The target was a hemerythrin HHE cation binding domain-containing protein.

Target sequence: MVTSPIQQPTAVLPSAAGDLRALGRAPATGPRWRERLLTDLDPVRRGFTEHVRVTEGAGGHYADLVRAAPRLDRGVRLLVGEHAAISAALAALQHAVHLPGVSAAEVRARTRDLLRALDRHRRLGAHLLWEAYQADLGGED

Starting binder sequence: MIKFLKIFVEYFKSFINFSKSLLKMIKRLSPNDDDDDFDDFEEAIEDWAEEYKFFKSIYKKEKKK

In silico complex, binder last:
């Protein structure tokens, strides 16, 4: 059992929460699974695009982080490279769903690979955050 | 700096939300299929959520000083 502090309700984007609730009742692999998947994929793509913009975009968080802790620059550049790869994989997945010859099993396999890339990306990001925290990067403003 | 703690909290929040949406999409595609890979990923997202809660807690403490 983890002895972490009492969890606060996580405020997530209202549209994302609403989309998940509405999708929970729909058939997963009915005859219109391509159309449903494209609908499900839209908030995923938008969410990741926004993540990329707020981190590596102009005036984004990565520039502030490297400015405050220049030793993290290499790790941040790796995260940026992963952003490009994941963005390309999401675009390729959306394109593949439009192709009539692409099966649901193939889409599942591609999405599984994408999840593994995201987990790797998360681990790198968490590593950088812990490194910054231990070096007192989170000190006073 | 409290500013950088806020940046880290926003980073994890956005990443977790997007990842949960993707996991739900996959589960809808194969509700009765292979559960090994998806169980591993679901566990990973739970770990991500714990990291988010940890940094959010630190941020709230620093903000209250």

All structures and binding changes here were computational predictions, not measurements.

The first design changed F to I at position 4, Y to L at position 11 and F to Y at position 12 in the binder's first helix, and W to Y at position 48 in its second. On the target, F4 had touched L65 and A68; Y11, H51, T55 and Y62; F12, A126; and W48, D119 and R122. Judged against the start, the mutations conferred greatly improved predicted binding, and this became the reference. The binder shifted, setting I4 against target A68 and D136, L11 against T55, H61 and Y62, and Y12 against L129, while Y48 kept only R122. The helix may have seated better, but no single mutation could be credited.

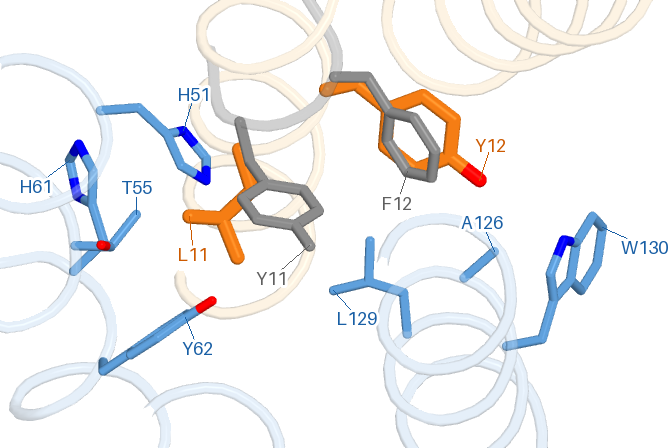
Y to L at position 11 and F to Y at position 12 (old side chains gray, new orange), with target residues including H61, Y62 and L129 in blue. In every panel, a dashed line is a polar contact in that particular model; the text counts only contacts that most of the models share.

Next came R to F at position 28, late in the first helix, where arginine formed a salt bridge with target D40. Benchmarked against the reference, the variant ranked higher for predicted binding and replaced it. F28 lay against target T29, W33, R36 and L37, suggesting that covering this partly nonpolar patch was worth more than the ion pair.

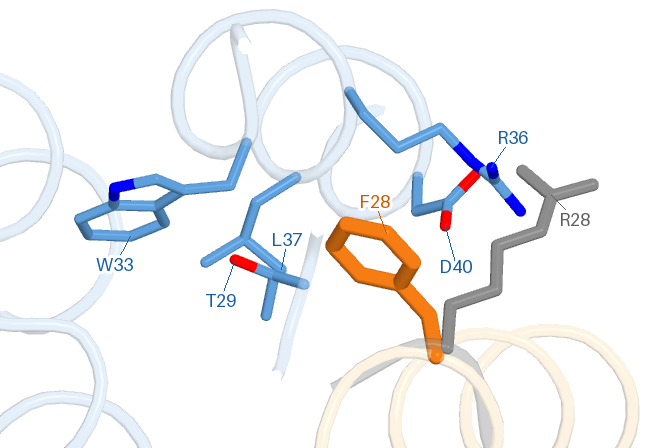
R to F at position 28, with target W33, R36, L37 and D40.

The third design combined L to N at position 29, P to A at position 31, D to G at position 37 and F to Y at position 41, in and around the binder's connecting loop. L29 had contacted target L37, R108 and T111, P31 grazed A28, D37 paired with R116, and F41 met L115 and L118. With these mutations, modelled binding fell sharply, and they were dropped. In a shifted pose, N29 made only glancing contacts and G37 none that lasted, while A31 reached target P27 and Y41 met L115 and R116. Lost hydrophobic packing and charge pairing could both have contributed.

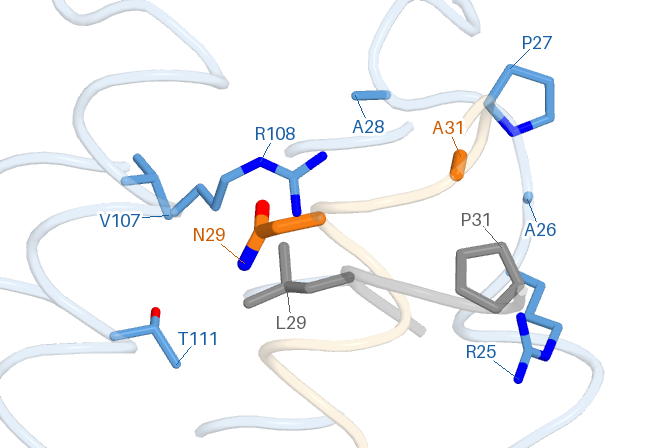
L to N at position 29 and P to A at position 31, with target P27, A28, R108 and T111.

Another design made F to L at position 8, L to H at position 11, S to G at position 21 and Y to K at position 52. F8 had touched target L129 and Y133; L11, T55, H61, Y62 and L129; and S21, P43 and V44. Y52 had no stable partner. The set conferred diminished predicted binding, so the reference stood. H11 turned to hydrogen-bond with the target backbone at R122 and A126, L8 met A126 and L129, G21 merely brushed V44, and K52 stayed free. The new polar bonds may not have repaid the lost packing.

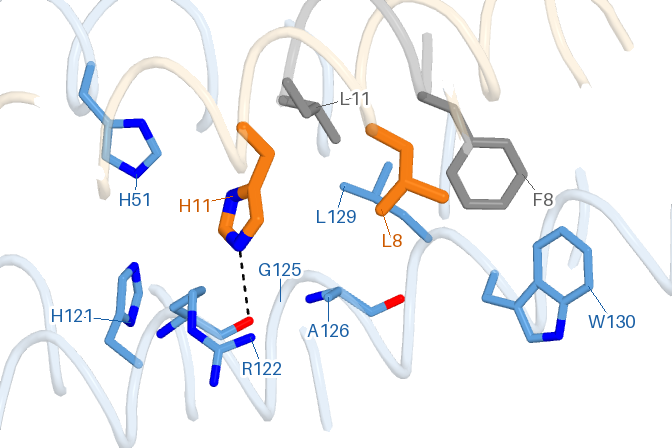
L to H at position 11 and F to L at position 8, with target R122, A126 and L129.

M to Y at position 25 replaced a first-helix residue nestled among target L37, D40, L41 and V44. The variant ranked about equally for predicted binding and was not kept. Tyrosine gave up V44 but reached target L93 and hydrogen-bonded to T111, so the site apparently accommodated a ring without rewarding it.

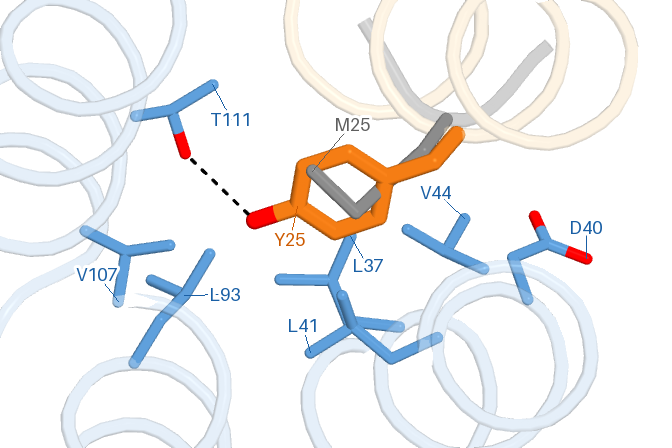
M to Y at position 25, with target L37, L41, L93 and T111.

F to L at position 8 then appeared alone, removing the ring beside target L129 and Y133. Computed binding went up, and this design became the reference. Leucine held the same partners, while binder Y12 and E51 gained hydrogen bonds to target W130. Perhaps the smaller side chain let its neighbors settle closer.

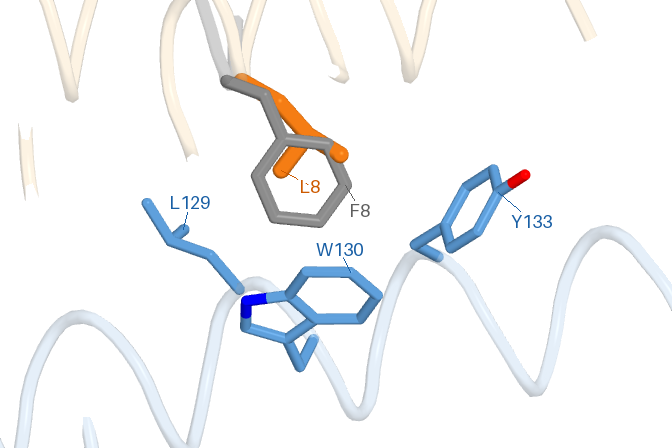
F to L at position 8, with target L129, W130 and Y133.

The seventh design carried M to S at position 1, F to L at position 18, S to G at position 21 and F to V at position 41. The M1 backbone had bonded to target D136; F18 touched V44, G47, F48 and L118; S21, P43 and V44; and F41, L115 and L118. Judged against the reference, the set weakened predicted binding and was discarded. The pose moved, and although S1 and L18 kept their partners, G21 lost target P43 and V41 lost L118. The smaller residues probably filled the interface less well.

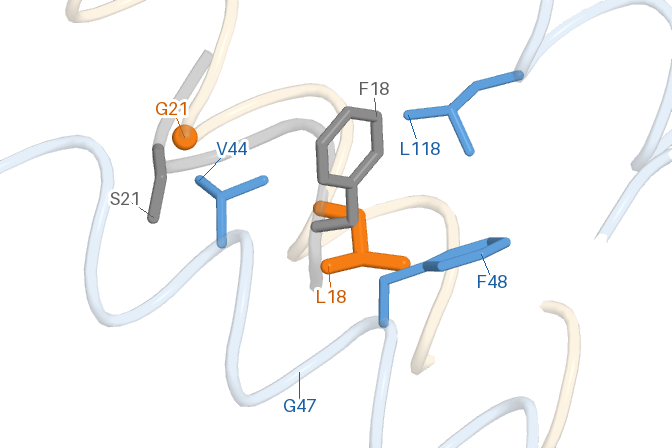
F to L at position 18 and S to G at position 21, with target V44, F48 and L118, the old binder overlaid on the new pose.

I to L at position 58 altered a second-helix contact with target Y133. The variant ranked about level for modelled binding, leaving the reference unchanged. Leucine also touched Y133, which seemed indifferent to where the side chain branched.

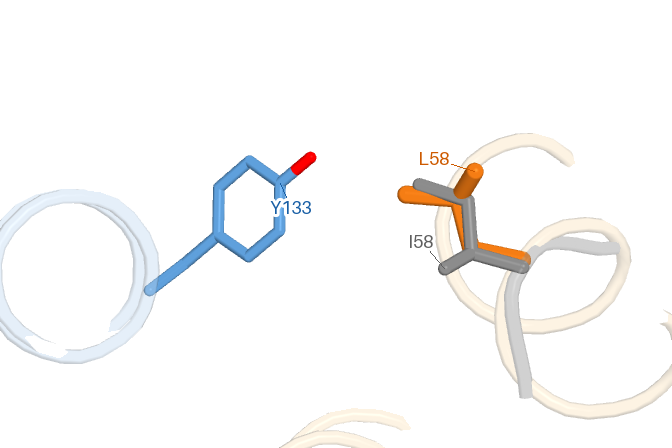
I to L at position 58, with target Y133.

S to D at position 14, midway along the first helix, replaced a hydroxyl hydrogen-bonded to target H51. Predicted binding dropped steeply, and serine stayed. Aspartate found no lasting contact, plausibly because its charged group was costly to bury there.

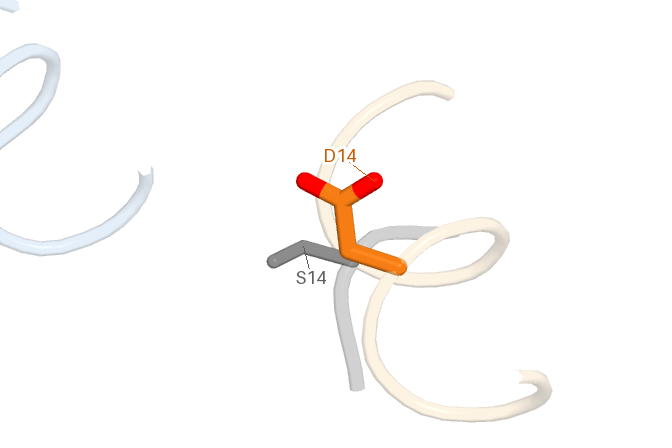
S to D at position 14, the old binder overlaid on the new pose, with no target residue near enough to draw.

S to G at position 21 was then made singly, where serine rested against target P43 and V44. It conferred greatly diminished predicted binding and was rejected. Glycine only skimmed V44, and a new salt bridge from binder K24 to target D40 did not compensate. Besides losing packing, glycine may have loosened the helix.

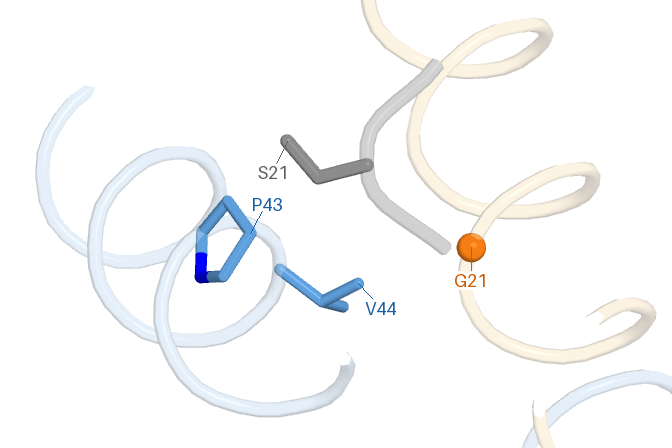
S to G at position 21, with target P43 and V44.

F to L at position 18, also alone, replaced the ring lying among target V44, G47, F48 and L118. The variant ranked far below the reference for computed binding and was set aside. Leucine no longer reached L118, suggesting that the ring better spanned the gap between target helices. Effects were not additive, however: the earlier design mutating both 18 and 21 had suffered less than either single mutant.

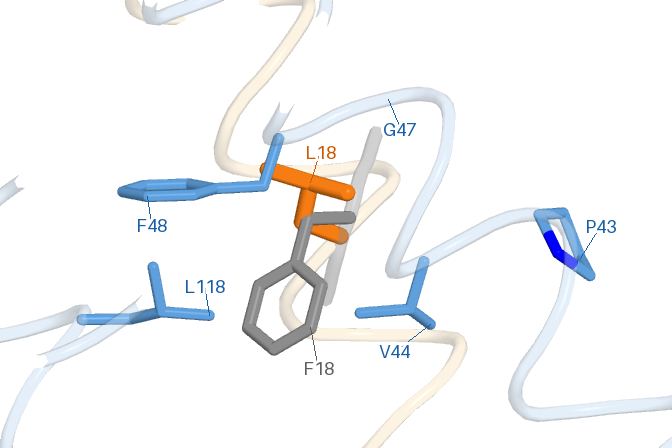
F to L at position 18, with target V44, F48 and L118, the old binder overlaid on the new pose.

I to H at position 7 changed a first-helix residue touching target D64 and L65. Predicted binding stayed roughly flat, and isoleucine remained. Histidine kept both contacts and added a hydrogen bond to target H61, which perhaps only offset the cost of shedding water.

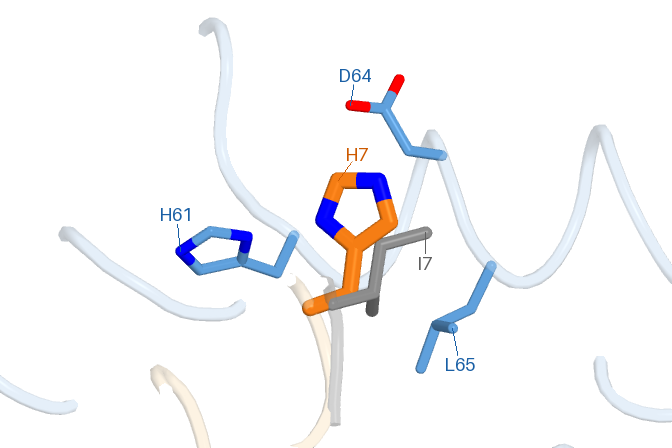
I to H at position 7, with target H61, D64 and L65.

The next design joined F to I at position 15, F to W at position 28, F to Q at position 41 and A to S at position 44. F15 had contacted target H51, L118, H121 and R122; F28, W33, R36 and L37; and F41, L115 and L118. A44 grazed D119 and R122. Together the mutations conferred much poorer predicted binding and were dropped. The binder shifted; I15 retained its partners, but W28 lost target L37, Q41 lost L118, and S44 just brushed D119. Eroded hydrophobic packing was a likely cause, though the blame could not be apportioned.

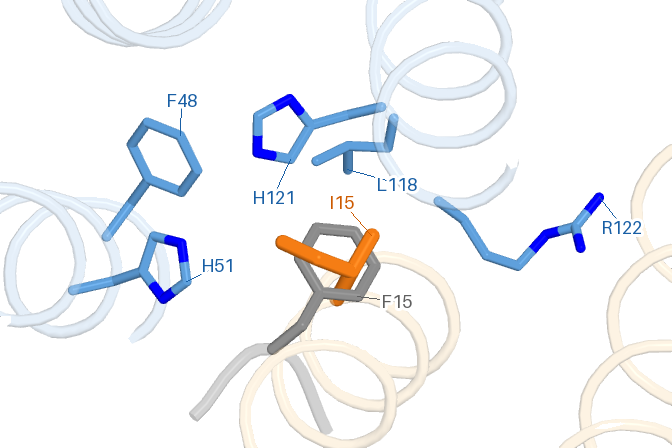
F to I at position 15, with target H51, L118, H121 and R122.

L to W at position 11, S to L at position 14, F to L at position 18 and F to W at position 28 came together. The old residues had engaged the target around Y62, H51, F48 and W33, respectively. The variant ranked lower for modelled binding, and the reference held. In an altered pose, W11 reached the target's R122 backbone, L14 touched H51 without a hydrogen bond, L18 kept only V44, and W28 lost L37. The broad contacts of W11 apparently could not offset losses elsewhere.

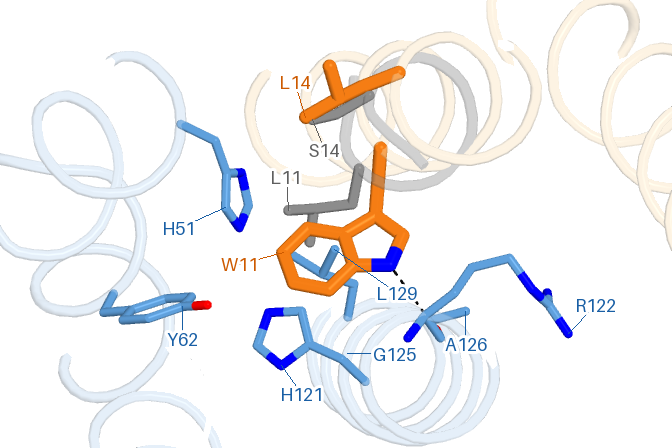
L to W at position 11 and S to L at position 14, with target H51, Y62 and R122, the old binder overlaid on the new pose.

A to F at position 44 enlarged a second-helix residue that lightly touched target D119 and R122. Predicted binding went far down, so alanine stayed. F44 leaned on R122 while binder F41 lost target L118, hinting that the ring crowded its neighbor.

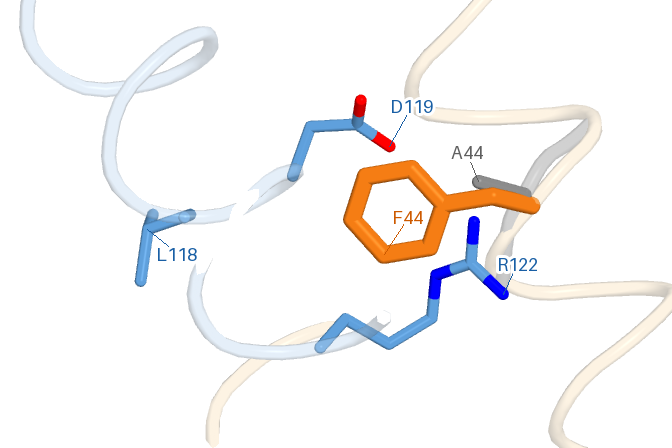
A to F at position 44, with target L118, D119 and R122.

L to R at position 11 put a charge where leucine met target T55, H61, Y62 and L129. Judged against the reference, it conferred diminished predicted binding and was not adopted. Arginine swung toward the target backbone at H121 and R122, the pose shifted, and binder I7 lost target D64 and L65. Like histidine and tryptophan here, it seemed to gain backbone hydrogen bonds at the expense of the helix's seating.

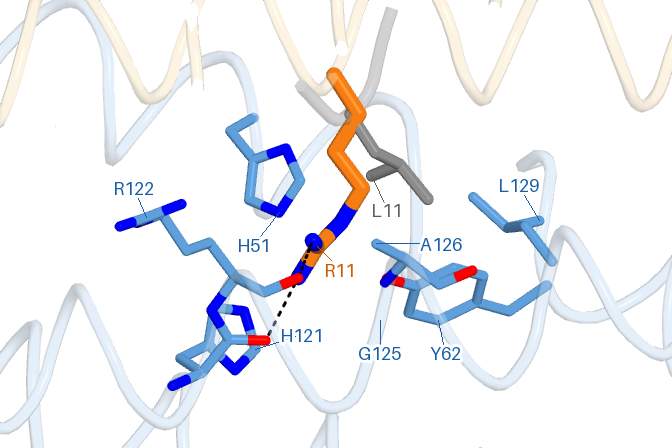
L to R at position 11, with target Y62, H121 and R122, the old binder overlaid on the new pose.

The best design overall was the sixth, with a confidently modelled interface and far better predicted binding than the start. It carried F to I at position 4, F to L at position 8, Y to L at position 11, F to Y at position 12, R to F at position 28 and W to Y at position 48.

Final binder sequence: MIKILKILVELYKSFINFSKSLLKMIKFLSPNDDDDDFDDFEEAIEDYAEEYKFFKSIYKKEKKK

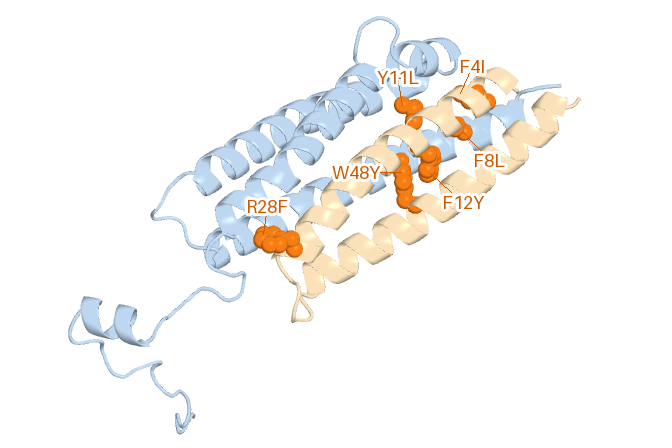
The whole final complex, with the target pale blue, the binder pale orange and side chains that differ from the start as orange spheres.

Against this target, the predictions favored a first helix with a largely hydrophobic face, sized to each site: leucine at binder positions 8 and 11 near target L129, phenylalanine at 18 reaching L118, and phenylalanine at 28 beside W33. They also favored serine at binder positions 14 and 21, hydrogen-bonding to target H51 and fitting against P43 and V44, respectively. Binder F15, L29 and F41 supplied further packing, though none was mutated alone, while positions 7, 25 and 58 tolerated the alternatives tried. The predictions disfavored arginine at 11, aspartate at 14, leucine at 18, glycine at 21 and bulk at 44, and an extra hydrogen bond was no assurance of a better design.